Biochemist: The target is a DUF503 domain-containing protein: MRMWRSYESPVFGILMLEIKVQGAKSLKDRRQVFRSLQTLLRKRWNVSVTDLGPSGSWSDLAMAVGIVGSSFDSVEDTLSDVMRFLNMKEELSEFSIVRMKREVEKYDVF

The starting design is an 88-residue minibinder: MSRRLSKEETLELVRKLLEEAEKAKDYGEKAELVAEIYVEVQRYLEGPERAPPLEEAIADVKDADFTDEQLIKLAEVLIKKLENAPAQ

Predicted starting complex, target first:
């Protein structure tokens, strides 16, 4: 018989973004926007941020933001906070978020 | 007595906040005033329940790596967005 509760199940969240970079003249410009956003997001949240690679356009940036947590609510709250922050940065019109997909999934422990 | 501000009341408030932000010598104070402008514009445009709490907006603005000039530009963009919105 168990005398204590089971471990929490891990929850993974991912946010995938397609971003139009305003005024991009090269793939270097796109990469600089990615690196800036990556730095800002990781400074504030314990997230992984990755470039999803070029699609053949200088101005298109696809990126993903990932987080692990121990509850749906905490993971979803963090992803919502990330989106709010990005929407505020978007107000200066240096980039536009043109497509977004978010997924949150619970995994079995052991 | 608490009520939702009109468009004109919101504009009066945020224009005064912008004047104070332009005068502020301290970056932190300037950022906090701009965050307040952001919240008040969002409260009008999206409704009070959709606007972030002020403390969250302050964190967003302070962590965005804005220069002093970008802070003022953000406030101006938000006020322009409000000016162009329908009255309601």
């Amino acid at each position: 018989m168990r005398m204590w509760r089971s471990y929490e199940s891990p929850v993974f969240g991912i946010l995938m973004l397609e971003i139009k970079v305003q005024g991009a003249k090269s793939l270097k410009d796109r990469r600089q926007v990615f690196r800036s956003l990556q730095t800002l997001l990781r400074k504030r949240w314990n997230v992984s941020v990755t470039d999803l690679g070029p699609s053949g356009s200088w101005s298109d940036l696809a990126m993903a933001v990932g987080i692990v947590g121990s509850s749906f609510d905490s993971v979803e709250d963090t992803l919502s906070d990330v989106m709010r922050f990005l929407n505020m940065k978007e107000e200066l019109s240096e980039f536009s978020i043109v497509r977004m997909k978010r997924e949150v999934e619970k995994y079995d422990v052991f | 007595m608490s009520r939702r501000l009109s468009k004109e009341e919101t504009l009066e408030l945020v224009r005064k906040l912008l004047e104070e932000a332009e005068k502020a010598k301290d970056y932190g104070e300037k950022a906090e005033l701009v965050a307040e402008i952001y919240v008040e514009v969002q409260r009008y445009l999206e409704g009070p329940e959709r606007a972030p709490p002020l403390e969250e907006a302050i964190a967003d603005v302070k962590d965005a790596d804005f220069t002093d000039e970008q802070l003022i530009k953000l406030a101006e963009v938000l006020i322009k967005k409000l000016e162009n919105a329908p009255a309601q």

Where do they meet?

Structural biologist: On a mostly helical target surface, where hydrophobic Phe85, Met88 and Leu92 lie among charged Arg44, Arg84, Lys89 and Glu91. The binder faces it with helices 2, 3 and 4 and nearby loops. Every structure and effect we discuss is computed, not measured.

Biochemist: What does Leu13Lys/Glu56Asp do to the binder?

Structural biologist: It is predicted to bind far better and becomes the current lead. On helix 3, the shorter Asp56 keeps the salt bridge to target Arg84, packs against it, and no longer sits close to target Asp81. Less charge repulsion is a plausible reason, though Lys13, which has no steady target contact, may contribute.

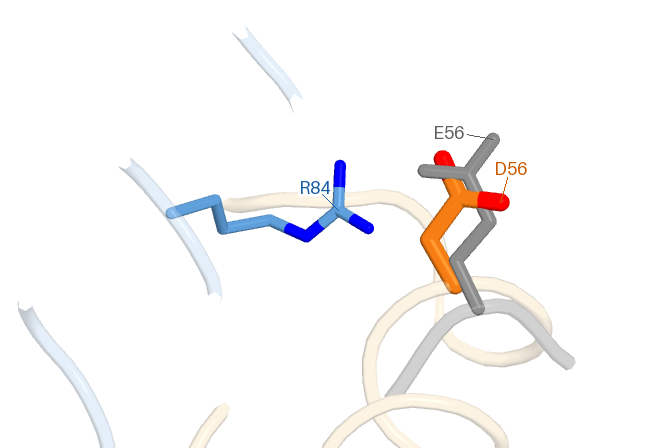
Glu56Asp beside target Arg84, with the old side chain gray, the new one orange and the target blue. Dashes in these pictures mark polar contacts in a single prediction; some don't hold up in repeat predictions, and the text doesn't count them.

Biochemist: And adding Thr10Ala/Lys81Trp?

Structural biologist: Predicted binding is much worse, with no reliable pose. Tryptophan cannot replace the salt bridge from Lys81, on helix 4, to target Glu91. That seems the likelier cause, since Thr10 has no steady target contact.

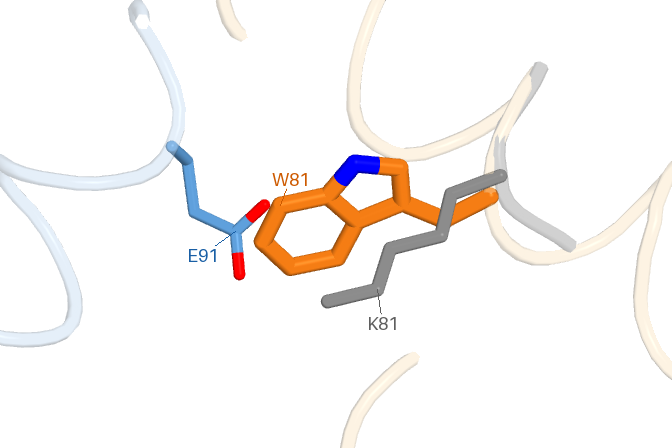
Lys81Trp overlaid on the lead's pose, beside target Glu91.

Biochemist: What about Phe66Gln/Lys73Ile?

Structural biologist: This variant is predicted to bind far worse, and its placement is uncertain. The lead's loop residue Phe66 rests on target Met88, Lys89 and Leu92, while its Lys73 also meets that leucine. Polar glutamine probably covers the patch poorly, but either mutation could be responsible.

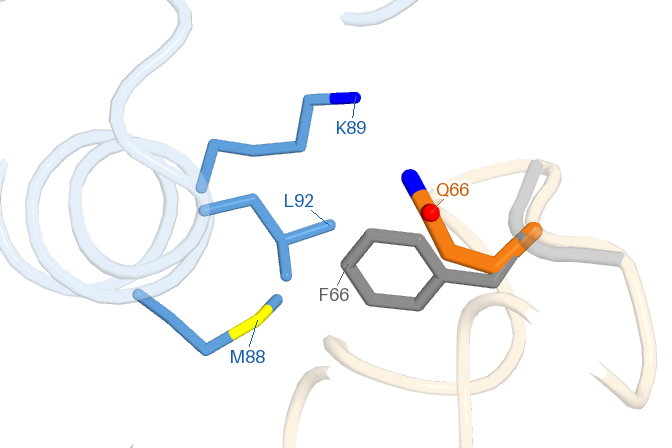
Phe66Gln on the lead's pose, with target Met88, Lys89 and Leu92.

Biochemist: How does Gln42Lys/Ala64Gly fare?

Structural biologist: It is predicted to bind better, so both mutations carry forward. Gly64 gives up alanine's contact with target Phe85 but keeps the backbone hydrogen bond to target Lys89. Lys42, on helix 2, just reaches target Glu91. Target Met88 gains packing from binder Asp60 and loses it from Phe66. These small shifts don't clearly explain the gain.

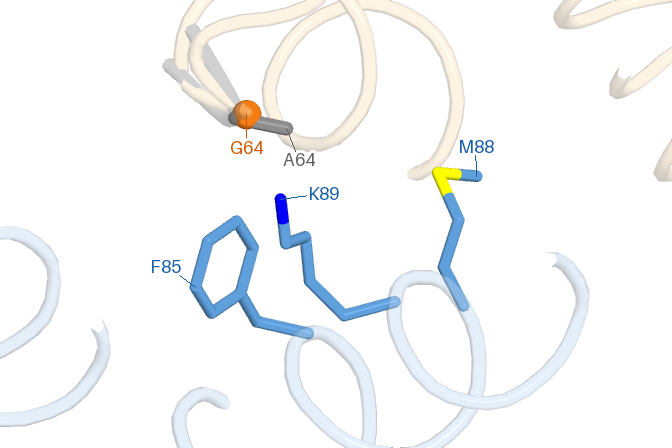
Ala64Gly with target Phe85, Met88 and Lys89.

Biochemist: What happens with Asp56Gly/Leu74Val/Lys81Ala?

Structural biologist: Much worse binding is predicted. The salt bridges from Asp56 to target Arg84 and from Lys81 to target Glu91 disappear, and the smaller Val74 keeps target Leu92 but loses Glu91. Binder Tyr38 and Lys42 form new polar contacts with that glutamate, apparently too little to compensate.

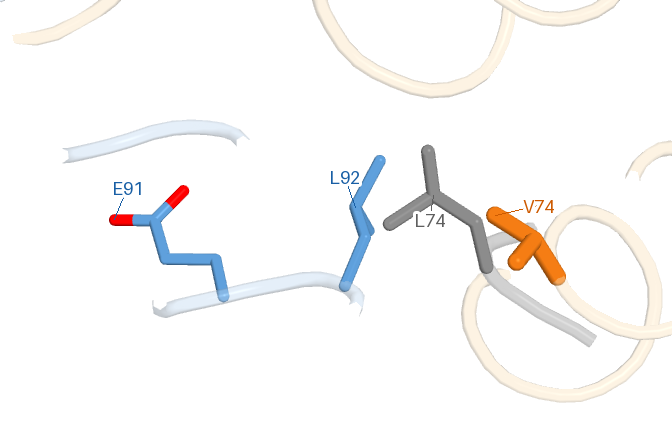
Leu74Val with target Glu91 and Leu92.

Biochemist: And Glu46Val/Asp65Gly/Phe66Tyr?

Structural biologist: Predicted to bind better, it becomes the current lead. Tyr66 lies against target Met88 and Leu92, where phenylalanine meets Lys89 and Leu92. Gly65 only grazes target Leu40, which aspartate packs against, and position 46 has no steady contact either way. Binder Lys42 also gains a salt bridge to target Glu91. That bridge or the ring's new contact may help, but no mutation is isolated.

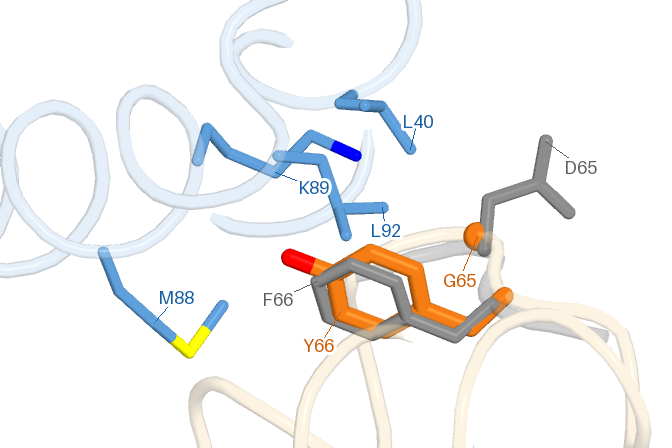
Phe66Tyr and Asp65Gly with target Leu40, Met88, Lys89 and Leu92.

Biochemist: What does Tyr66Asp/Val77Ile do?

Structural biologist: It makes predicted binding far worse, leaving no dependable pose. Aspartate would put a charge where the ring covers target Met88 and Leu92, probably a poor match. Val77, on helix 4, only brushes target Glu91 and Leu92, though added bulk there could matter.

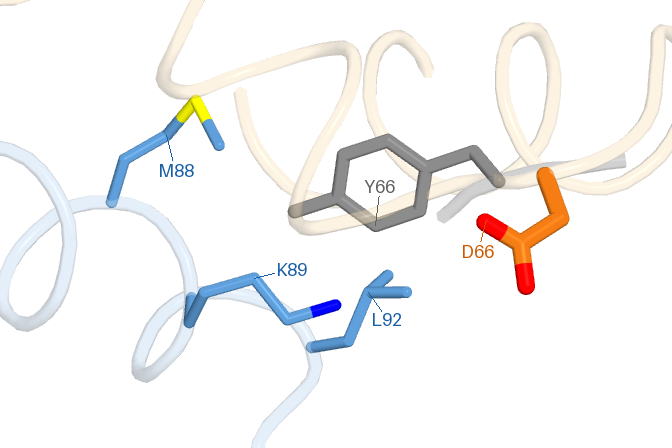
Tyr66Asp on the lead's pose, with target Met88, Lys89 and Leu92.

Biochemist: How about Tyr66Leu/Leu78Asn?

Structural biologist: This one is expected to bind much worse and cannot be placed confidently. Leucine keeps position 66 hydrophobic but lacks the broad ring, while asparagine replaces the helix 4 leucine resting against target Glu91. Both could weaken packing.

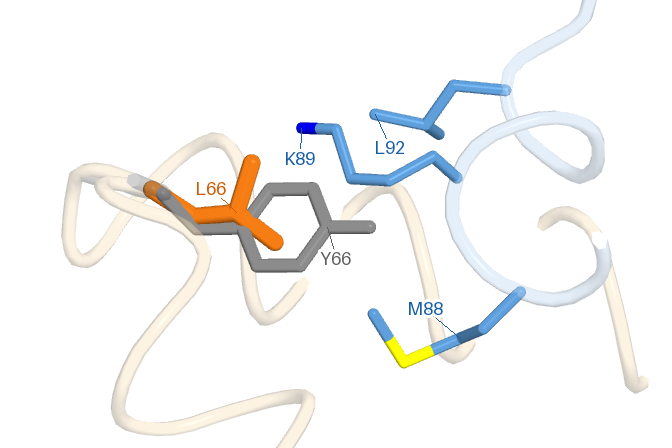
Tyr66Leu on the lead's pose, with target Met88, Lys89 and Leu92.

Biochemist: And Pro48Ile/Asp56Ala/Tyr66Phe?

Structural biologist: Predicted binding is about the same, so the current lead stays. Ala56 still contacts target Arg84, without the salt bridge. Phe66 covers target Met88, Lys89 and Leu92, while binder Asp60 loses its contact with that methionine. Loop position 48 has no steady contact before or after. Unless effects cancel, neither the Asp56 charge nor the Tyr66 hydroxyl seems essential.

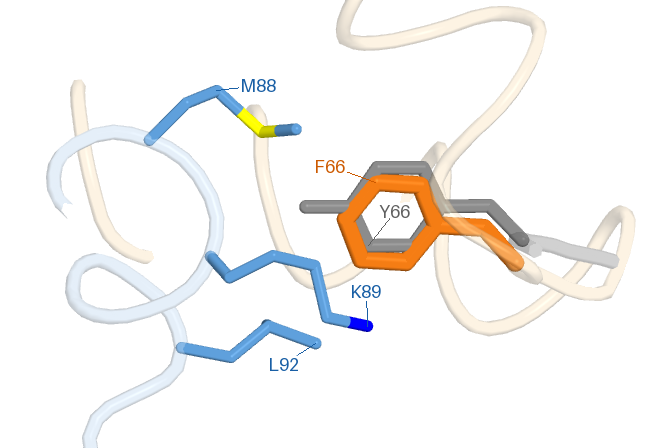
Tyr66Phe with target Met88, Lys89 and Leu92.

Biochemist: What comes of Asp56Asn/Asp60Arg?

Structural biologist: The prediction is far worse binding, with no trustworthy pose. In the lead, Asp60 on helix 3 bridges target Arg44 and Arg84 and touches Phe85 and Met88. Arginine there would likely repel both target arginines, while Asn56 removes another negative partner for Arg84.

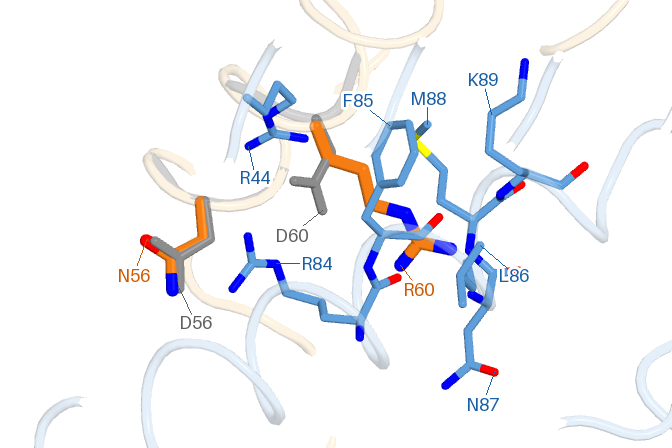
Asp60Arg and Asp56Asn on the lead's pose, with target residues including Arg44, Arg84, Phe85 and Met88.

Biochemist: What about Lys42Ser/Gln70Lys/Leu78Phe?

Structural biologist: It is predicted to bind much worse, and its pose is unresolved. Serine cannot make Lys42's salt bridge to target Glu91, and phenylalanine may crowd the spot where Leu78 meets that glutamate. Gln70 only skims target Leu92 and Glu94. The three effects cannot be separated.

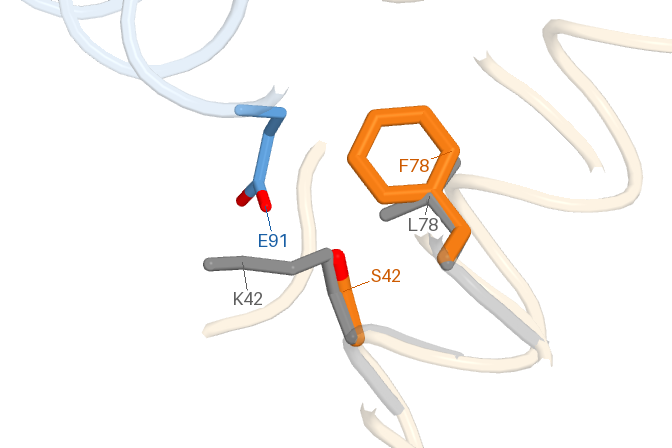
Leu78Phe and Lys42Ser on the lead's pose, beside target Glu91.

Biochemist: And Tyr38His/Gly65Leu?

Structural biologist: Modelled binding is far worse, without a convincing pose. Tyr38, on helix 2, lies against target Met88 and Glu91, and the smaller, more polar histidine may cover them less well. Leucine could also restrict the binder's loop near target Leu40.

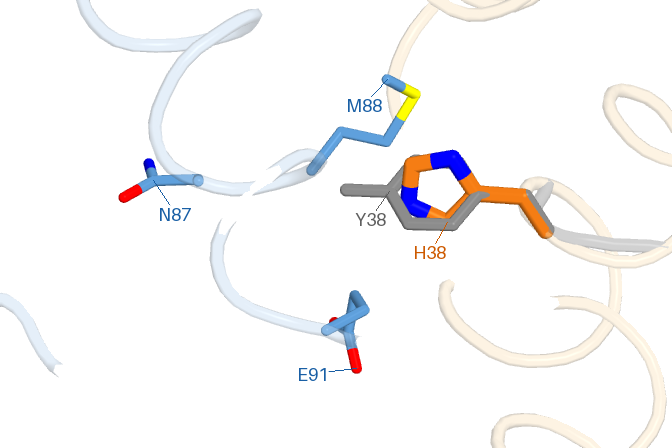
Tyr38His on the lead's pose, with target Asn87, Met88 and Glu91.

Biochemist: How does Pro52Lys/Asp60Ile/Leu78Phe compare?

Structural biologist: It is predicted to bind far worse, in a shifted pose. Ile60 contacts target Phe85, Met88, Lys89 and Leu92 but loses aspartate's bridges to the arginines. Position 52 moves from target Arg84 to Met88, and position 78 from target Glu91 to Leu92. The added packing seems not to repay the losses, even with binder Asp56 now bridging to target Arg44.

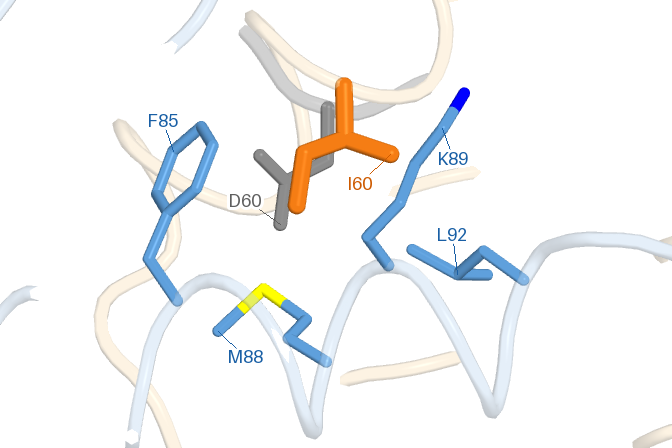
Asp60Ile with target Phe85, Met88, Lys89 and Leu92, the old binder overlaid on the new pose.

Biochemist: What does Asp60Pro/Leu74Ile give?

Structural biologist: Much worse predicted binding, and the pose moves again. Pro60 touches target Phe85, Met88 and Lys89, but carries no charge and may distort helix 3. Ile74 only grazes target Leu92, whereas leucine packs against it and Glu91. Binder Pro52 and Asp56 also lose their packing against target Arg84.

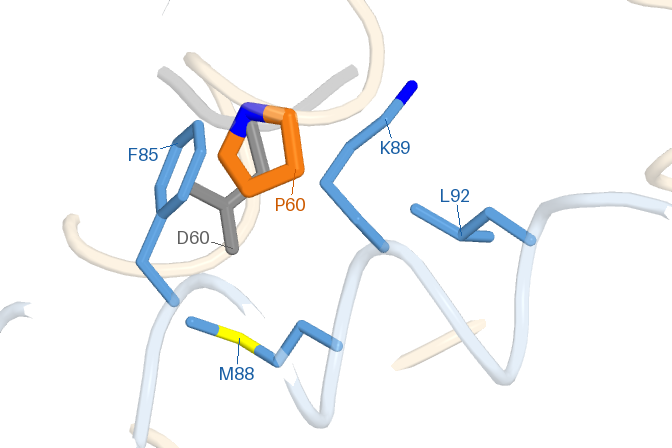
Asp60Pro with target Phe85, Met88, Lys89 and Leu92, the old binder overlaid on the new pose.

Biochemist: And Val61Tyr/Leu78Tyr?

Structural biologist: Binding is expected to be far worse, with no reliable placement. In the lead, Val61 on helix 3 sits against target Met88, and Leu78 against target Glu91. Tyrosine may be too large for one or both spaces.

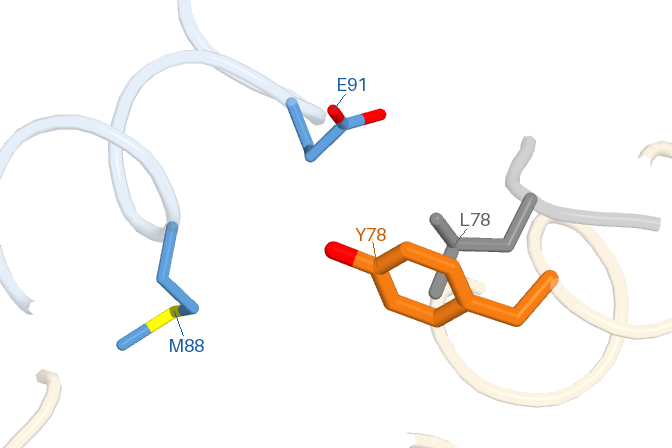
Leu78Tyr with target Met88 and Glu91.

Biochemist: What about Tyr66Asn/Leu74Gln/Val77Ala?

Structural biologist: That variant is predicted to bind much worse, and its pose is uncertain. All three original side chains touch target Leu92, Val77 only lightly. Making them polar or smaller probably strips away that leucine's hydrophobic cover.

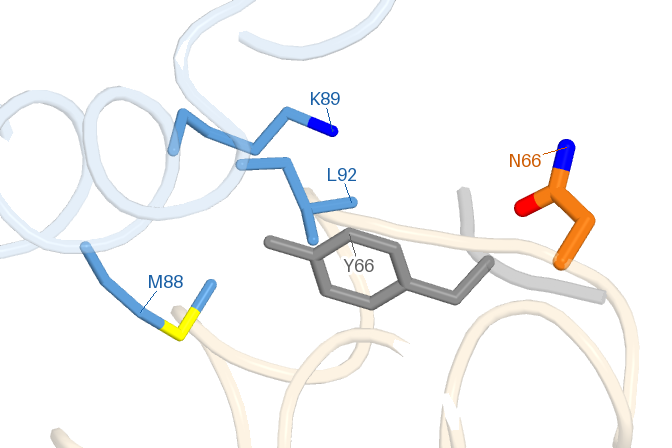
Tyr66Asn on the lead's pose, with target Met88, Lys89 and Leu92.

Biochemist: Which design comes out best overall?

Structural biologist: The one carrying Leu13Lys/Gln42Lys/Glu46Val/Glu56Asp/Ala64Gly/Asp65Gly/Phe66Tyr. It is predicted to bind far better than the start, with a confidently modelled interface.

Its sequence is: MSRRLSKEETLEKVRKLLEEAEKAKDYGEKAELVAEIYVEVKRYLVGPERAPPLEDAIADVKDGGYTDEQLIKLAEVLIKKLENAPAQ

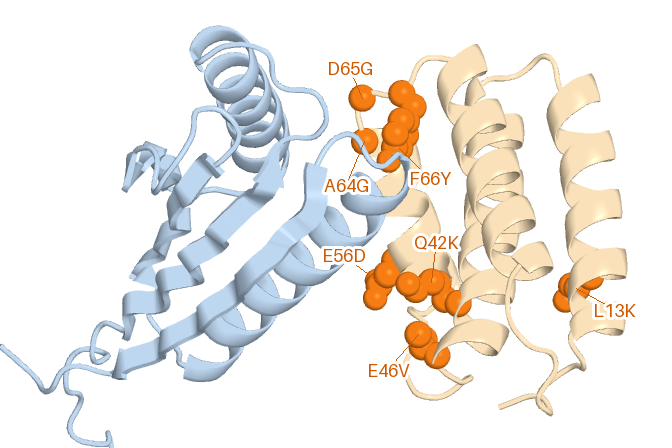
The whole final complex, with the target pale blue, the binder pale orange and side chains that differ from the start as orange spheres.

Biochemist: So what does this target want from a binder?

Structural biologist: The predictions favor a hydrophobic center flanked by complementary charges, although the mutations come in groups, so individual roles are inferred. Over target Met88 and Leu92, they favor aromatic binder residues, Tyr38 and either tyrosine or phenylalanine at 66, alongside aliphatic Val61 and Leu74.

On one flank, binder Asp60 pairs with target Arg44 and Arg84, supported by binder Asp63 and Asp56, though alanine appears tolerated at 56. On the other, target Glu91 pairs with binder Lys42 and Lys81 and rests against Leu78. The binder's Gly64 holds target Lys89 through a backbone hydrogen bond.

The predictions disfavor variants that remove the charge at binder position 60 or 81, put small polar residues at 66, replace Leu74, or bring bulky rings to 61 or 78. Extra hydrophobic contact appears to be a poor trade for Asp60's salt bridges.